Client: The target is the bacillithiol system redox-active protein YtxJ from Rhodothermus.

Target sequence: MRPEVPDLSLTPLTDEAGLEAALAHSYREPILLFKHSRWCGISHRVREDVLRVAAARSVPLYEVVVQTARPVSDAIARRLGIRHETPQAFVIYQGQVVFHASHYAITPDALNETLDQLDRACSSDG

Starting antibody Fv, numbered sequentially along each chain (H: heavy, L: light): VH: EVQLVESGGGLVKPGGSLKLSCAASGFTFGVLIMSWVRQTPEKRLEWVAMINVFIDQKYYPDSVKGRFTISRDNAKNTLYLQMSSLRSEDTAMYYCARRGVRRHRVYWGQGTLVTVSA VL: DIQMTQSPASQSASLGESVTITCLASQTIYVAVAWYQQKPGKSPQLLIYATDELADGVPSRFSGSGSGTKFSFKISSLQAEDFVSYYCQQHYSHIYTFGGGTKLEIK

Predicted complex (target, then binder):
């Protein structure tokens, strides 16, 4: 058994410029965006799954902690046009939301299926 | 190879309706964004409808909102643009367009001409 | 809708020279600008996205820069095939908008 080598794929989002940099990066590769609530047990549980998927798939993960970065959390809802919830996860590619889910709908299976769909689309792009 | 073929253009009177089709081939229909873009006789380019295929969200500029509707039929691998309440300003060459998923390029059809004239 | 004001509307230049075209956005679009080339009778072709990322197969003589509301597109060492039209386009909002275009003509 090989220990999981941490990749510094987790980037905290603390301002709108950081959010826009993450969205810009999504043109190079898919990204994960996670809204975390420190006061929510579901959010802590789900966060571990999101981290594990990001590491296994080598996908950059961006995280907003709602308690310390409420303006960024609000900016995400405005910018993406998706109602705010916590926990909440997004897969984003080319600046577009390709998957979003909240609470226990955030699962490794859902995230991996979305990433697999993107891989298939990339392969058929010629 | 990616191919996009538009059809359904023609001459129509102001206030009329047309439905444009874009037959797609050479890729799975799991693309991220498909769009309708028009070019006026003055050579102005306008994005007039976009659909995010993954979350089924549709977007329109103010100039056509309420008059144009983008839709798709996955079984037929076809994108549509339903246009109603047409105006002379809607006269343009209409293109179906798709951004590559792996490739950083935009694929275009040949265009279909819509002329709105009394 | 975000407005993109492109200038100049036309530009003359000689082979081997460099030209710069600009776009102003009506609000910050951070880095979300693309540049397109359009040859007569053809559909537009993507050259640059995200301000300075070259699209597939685009020669390095094409470049972009800027951020916020002001963006520039530069062609270095102009070749005969470059004397066509160019458009900027924002891809920040849910619906994209184009600049008015620049026709590049040989002197």
């Amino acid at each position: 058994m090989r220990p999981e080598v941490p990749d510094l794929s987790l980037t905290p989002l603390t301002d709108e410029a950081g959010l826009e940099a993450a969205l810009a990066h999504s043109y190079r590769e898919p990204i994960l965006l996670f809204k975390h609530s420190r006061w929510c047990g579901i959010s802590h549980r789900v966060r571990e799954d999101v981290l594990r998927v990001a590491a296994a798939r080598s996908v950059p993960l961006y995280e907003v902690v709602v308690q310390t970065a409420r303006p960024v959390s609000d900016a995400i809802a405005r910018r993406l046009g998706i109602r705010h919830e916590t926990p909440q996860a997004f897969v984003i590619y080319q600046g577009q939301v390709v998957f979003h889910a909240s609470h226990y709908a955030i699962t490794p299976d859902a995230l991996n299926e979305t990433l697999d769909q993107l891989d298939r689309a990339c392969s058929s792009d010629g | 190879e990616v191919q996009l073929v538009e059809s359904g253009g023609g001459l129509v009177k102001p206030g009329g309706s047309l439905k444009l089709s874009c037959a797609a081939s050479g890729f799975t229909f799991g693309v991220l964004i498909m769009s309708w873009v028009r070019q006026t006789p003055e050579k102005r380019l306008e994005w007039v409808a976009m659909i995010n295929v993954f979350i089924d969200q549709k977007y329109y500029p103010d100039s056509v909102k309420g008059r144009f509707t983008i839709s798709r039929d996955n079984a037929k691998n076809t994108l549509y643009l339903q246009m109603s309440s047409l105006r002379s300003e809607d006269t343009a060459m209409y293109y179906c367009a798709r951004r590559g998923v792996r490739r950083h390029r935009v694929y275009w059809g040949q265009g279909t001409l819509v002329t709105v004239s009394a | 809708d975000i407005q993109m004001t492109q200038s100049p509307a036309s530009q003359s230049a000689s082979l081997g020279e460099s030209v710069t075209i600009t776009c102003l956005a009506s609000q910050t679009i951070y880095v979300a600008v693309a540049w397109y080339q359009q040859k007569p009778g053809k559909s537009p072709q993507l050259l640059i996205y995200a301000t300075d990322e070259l699209a597939d197969g685009v020669p390095s003589r094409f470049s972009g820069s800027g951020s916020g509301t002001k963006f520039s597109f530069k062609i270095s060492s102009l070749q005969a095939e470059d004397f066509v039209s160019y458009y900027c386009q924002q891809h920040y909002s849910h619906i994209y908008t184009f600049g008015g275009g620049t026709k590049l003509e040989i002197k």

Consultant: All structures and outcomes here are computed predictions rather than measurements, and real binding may differ.

Client: H:L32 rests against target Y93, Q96 and V98. What does H:L32->F do?

Consultant: It is predicted to destabilize the complex severely. No reliable pose emerges, so there are no contacts to explain why. The starting design remains the parent.

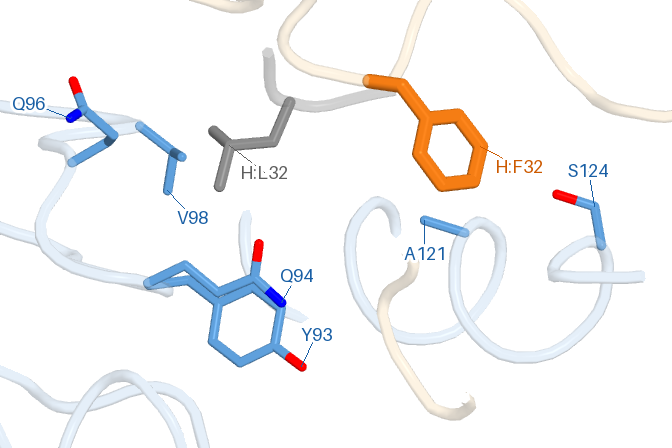
H:L32->F, with the old side chain in gray, the new in orange, and target residues including Y93, Q96 and V98 in blue. The close-ups each come from a single predicted structure, whose polar contacts are dashed; the discussion ignores those that don't recur across predictions.

Client: Suppose H:L32->F comes with H:F27->N, H:R102->K and H:Y107->A. H:R102 touches target C122 and hydrogen-bonds to D125 and G126, while H:F27 and H:Y107 graze target S124 and D125, respectively.

Consultant: Predicted affinity is about the same, so the parent stays. H:F32 now fits against target Y93, Q94, Q96 and V98, while H:K102 loses the G126 bond. Phenylalanine thus seems tolerable in some surroundings, though no single companion substitution can be credited.

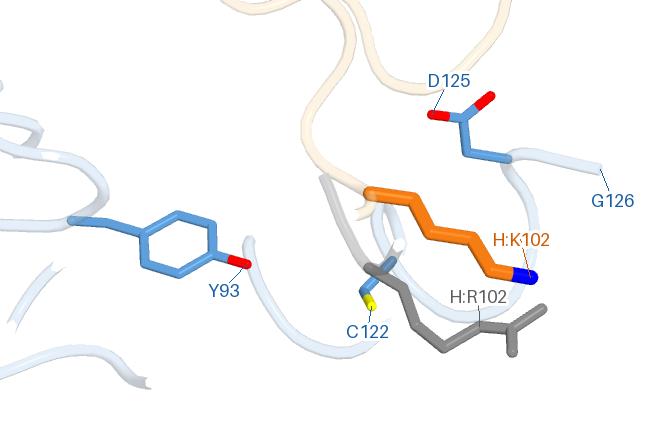
H:R102->K beside target C122, D125 and G126.

Client: What about H:V101->T? The valine touches target Y93, A121 and C122, and its backbone bonds to Y93 and D125.

Consultant: This variant is more likely to bind, by the model, and becomes the parent. Threonine keeps those backbone bonds, adds one to target Q94, and trades packing on Y93 for D125. It has valine's branched shape but carries a hydroxyl, which may suit this partly polar patch.

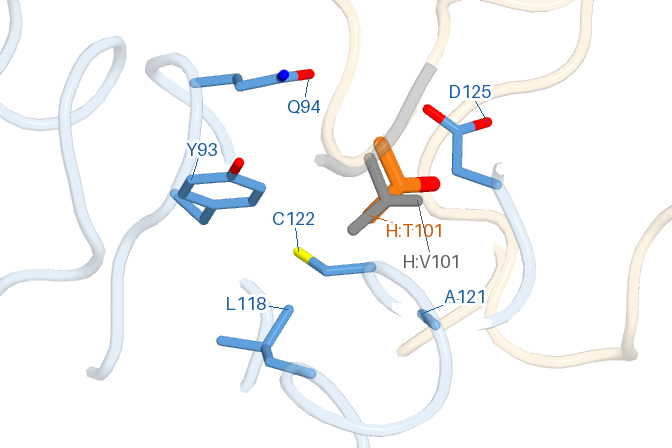
H:V101->T among target Y93, Q94, A121, C122 and D125.

Client: Next come H:L32->S, H:I33->V, H:R103->I and L:V31->L. H:L32 touches target Y93 and Q96, H:I33 touches Q96, H:R103 bonds to D125 and G126, and L:V31 brushes A24.

Consultant: Predicted affinity is much lower, and none is kept. H:V33 still meets target Q96, but H:S32 and L:L31 make no lasting contact, and H:I103 loses the hydrogen bonds. Lost packing and bonding could both contribute, but their effects cannot be separated.

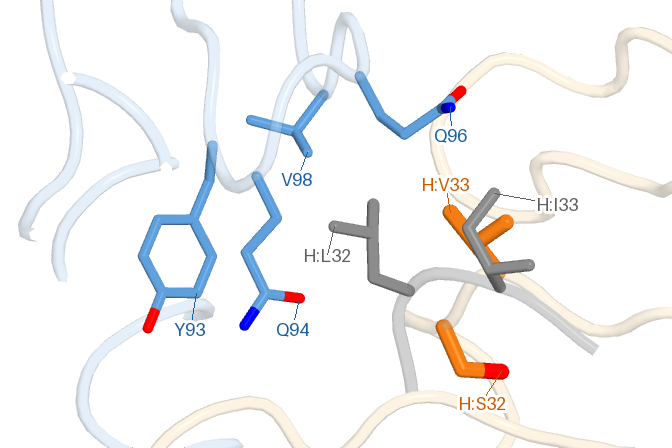
H:L32->S and H:I33->V near target Y93, Q96 and V98.

Client: And H:T28->E, H:G100->R, H:R103->K and L:Y92->D? On the target, H:T28 bonds to S124, H:G100 to Q94, and H:R103 to D125 and G126. L:Y92 lies against E20 and R79.

Consultant: Together they are predicted to destabilize the complex greatly, so the parent stands. L:D92 forms a salt bridge with target R79 but loses the ring's packing. H:R100 leaves target Q94 for D125, and H:K103 has no steady partner. The new charge pair apparently cannot make up for the losses.

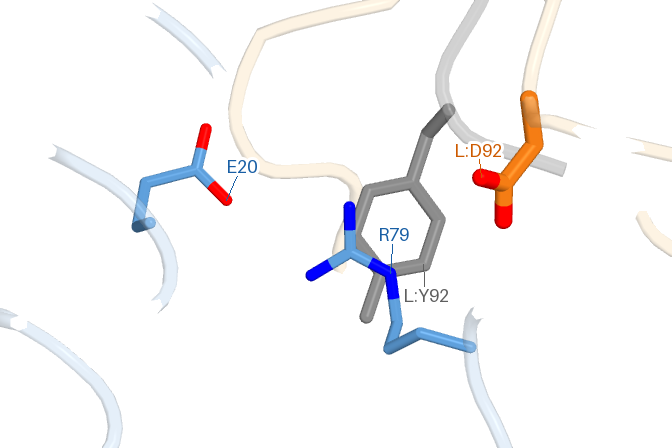
L:Y92->D beside target E20 and R79.

Client: The framework residue L:Y49 leans on target Y27. How does L:Y49->M fare?

Consultant: By the model, it is less likely to bind, and it is dropped. Methionine still touches target Y27, but a flexible chain may support that ring less well than another aromatic does. H:T101 gains hydrogen bonds elsewhere without rescuing the variant.

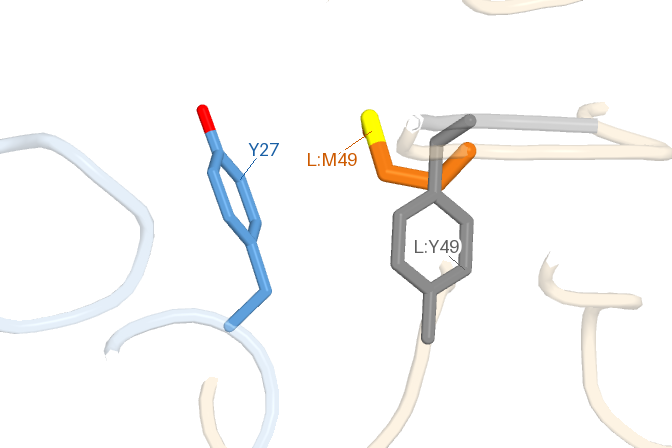
L:Y49->M next to target Y27.

Client: H:F54 covers target V98, Q117 and L118. What happens with H:F54->T?

Consultant: Predicted affinity hardly moves, and the parent is retained. Threonine reaches only target V98, but H:V31 picks up Q117 and H:T28 picks up A121. Those shifts may offset the missing ring.

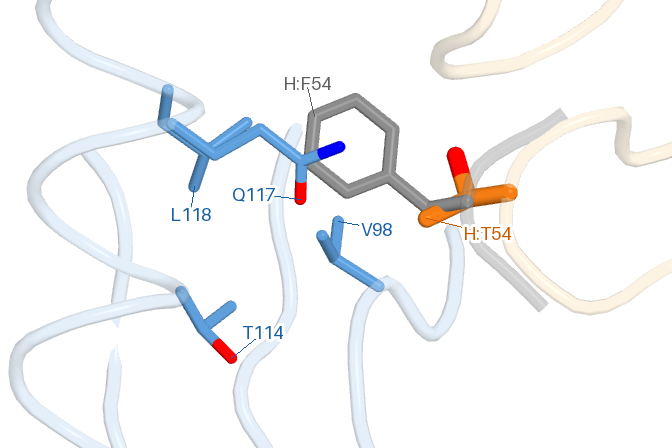
H:F54->T facing target V98, Q117 and L118.

Client: L:Y96 hydrogen-bonds to target Q96. What does L:Y96->K do?

Consultant: The model makes this variant far less likely to bind, so tyrosine stays. Lysine only skims target Y27 and Q96, and the bond is gone. The rigid ring probably positions its hydroxyl in a way that a mobile, charged chain cannot copy.

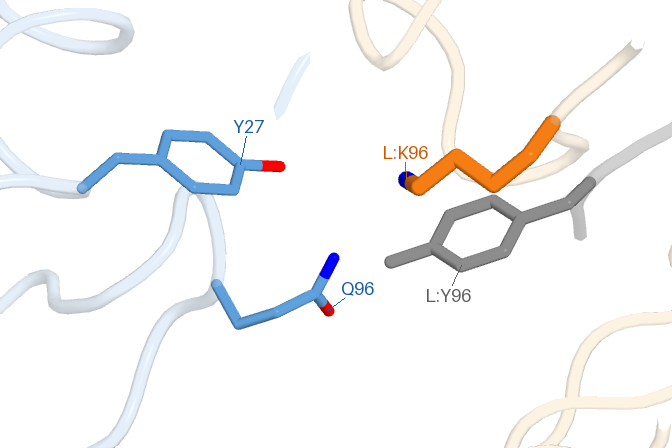
L:Y96->K near target Y27 and Q96.

Client: And L:Y92->K alone? The tyrosine lies against target E20 and R79, with a backbone bond to R79.

Consultant: Predicted affinity falls sharply, and the substitution is discarded. Lysine keeps the backbone bond and the contact with target E20, but no longer packs against R79. An aromatic face probably suits that arginine better than another positive charge does.

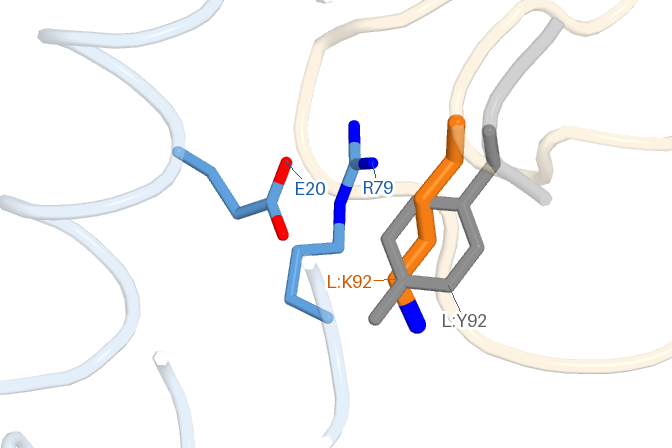
L:Y92->K with target E20 and R79.

Client: H:M34 has no consistent contact with the target. What about H:M34->E?

Consultant: It is predicted to stabilize the complex and joins H:T101 in the parent. Glutamate makes no steady target contact either. Elsewhere, H:H104 gains a bond to the backbone of target Y27, and L:Y92 loses its packing on E20. The effect may be indirect, as the contacts do not clearly explain it.

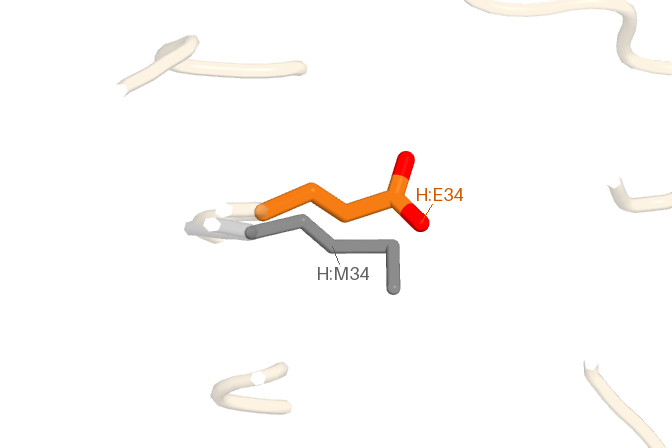
H:M34->E, with no target residue close enough to draw.

Client: H:F29 also lacks a steady target contact. How does H:F29->S do?

Consultant: The variant is about as likely to bind, by the model, and is not adopted. Serine just brushes target A121, and H:G100 loses its bond to Q94, with little apparent net effect.

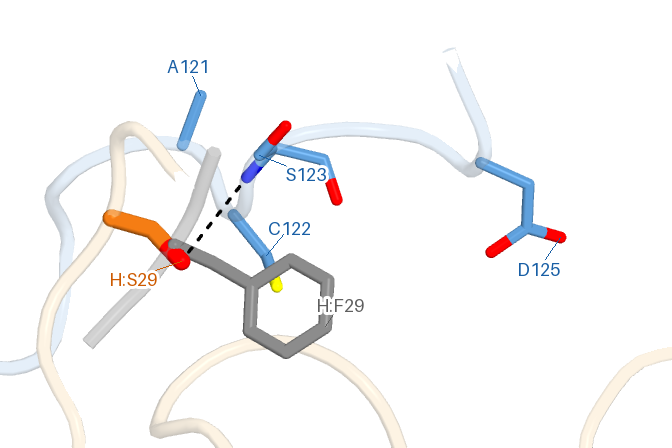
H:F29->S near target A121, C122 and D125.

Client: H:I33 sits against target Q96. What does H:I33->L change?

Consultant: Predicted stability is essentially unchanged, so the parent stays. Leucine also touches target Q96, and L:Y92 regains E20. These similarly sized hydrophobic side chains seem interchangeable here.

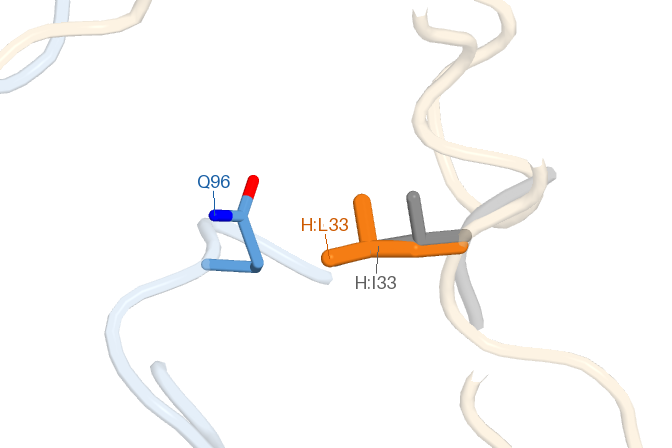
H:I33->L beside target Q96.

Client: Consider H:L32->D, H:T101->S, H:R103->G and H:R105->I. In this parent, H:L32 touches target Q94 and Q96, while H:T101 touches L118 and bonds to Y93. H:R103 only grazes target Q94, as H:R105 does D125.

Consultant: A large destabilization is predicted, and the set is rejected. With no dependable pose, the cause is uncertain. Putting a charge where leucine packed is one possibility.

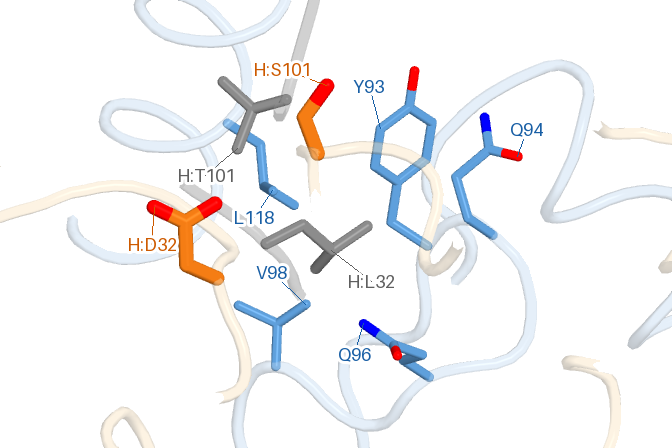
H:T101->S and H:L32->D near target Y93, Q94, Q96 and L118.

Client: What about H:I33->L, H:R103->G, H:H104->Y and L:A32->N? H:I33 touches target Q96, H:R103 grazes Q94, and H:H104 bonds to the backbone of Y27. L:A32 has no steady contact.

Consultant: Predicted affinity is higher, and this becomes the parent. H:Y104 lies against target Y27 and Q94, and L:N32 hydrogen-bonds to Y27. The backbone of H:G103 bonds to target Q94, and H:R99 gains a bond to that residue's backbone. Meanwhile, H:L33 barely reaches target Q96, and L:Y49 loses its packing on Y27. A closer fit around Y27 and Q94 plausibly explains the gain, but no substitution can take sole credit.

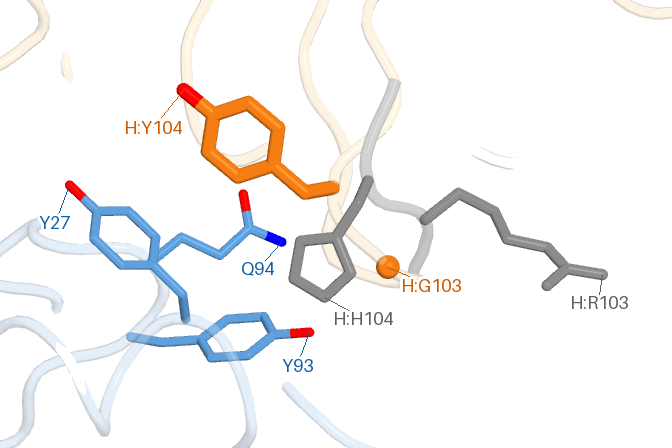
H:H104->Y and H:R103->G beside target Y27, Y93 and Q94.

Client: Which design is best overall?

Consultant: That variant, whose predicted affinity is far higher than the starting design's and whose interface is confidently modelled. It carries H:I33->L, H:M34->E, H:V101->T, H:R103->G, H:H104->Y and L:A32->N.

Final sequence: VH: EVQLVESGGGLVKPGGSLKLSCAASGFTFGVLLESWVRQTPEKRLEWVAMINVFIDQKYYPDSVKGRFTISRDNAKNTLYLQMSSLRSEDTAMYYCARRGTRGYRVYWGQGTLVTVSA VL: DIQMTQSPASQSASLGESVTITCLASQTIYVNVAWYQQKPGKSPQLLIYATDELADGVPSRFSGSGSGTKFSFKISSLQAEDFVSYYCQQHYSHIYTFGGGTKLEIK

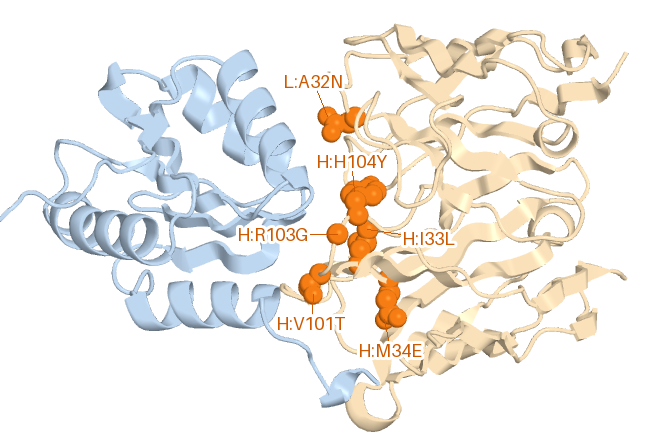
The final complex, with the target in pale blue, the binder in pale orange, and side chains that differ from the start as orange spheres.

Client: So what does this target want from a binder?

Consultant: The predictions favor hydrogen bonds along target Y93 to V97, supplied by H:N52, H:R99, L:Y96 and the backbones of H:G100, H:T101 and H:G103. Threonine is preferred to valine at H:101, and glutamate to methionine at H:34, the latter for unclear reasons.

Around target Y27, they favor aromatic and neutral polar partners: H:Y104, L:H91 and L:N32. H:L32 provides hydrophobic packing against target Q94 and Q96, while H:F54 and H:I55 cover the patch around V98, though threonine is tolerated at H:54.

They also favor keeping tyrosine at L:92, against target R79, and at L:96, against target Q96. Lysine is best avoided at both, as is methionine at L:49. Serine or aspartate at H:32 and aspartate at L:92 are suspect, but appear only in combinations. An extra salt bridge or hydrogen bond does not by itself promise higher predicted affinity.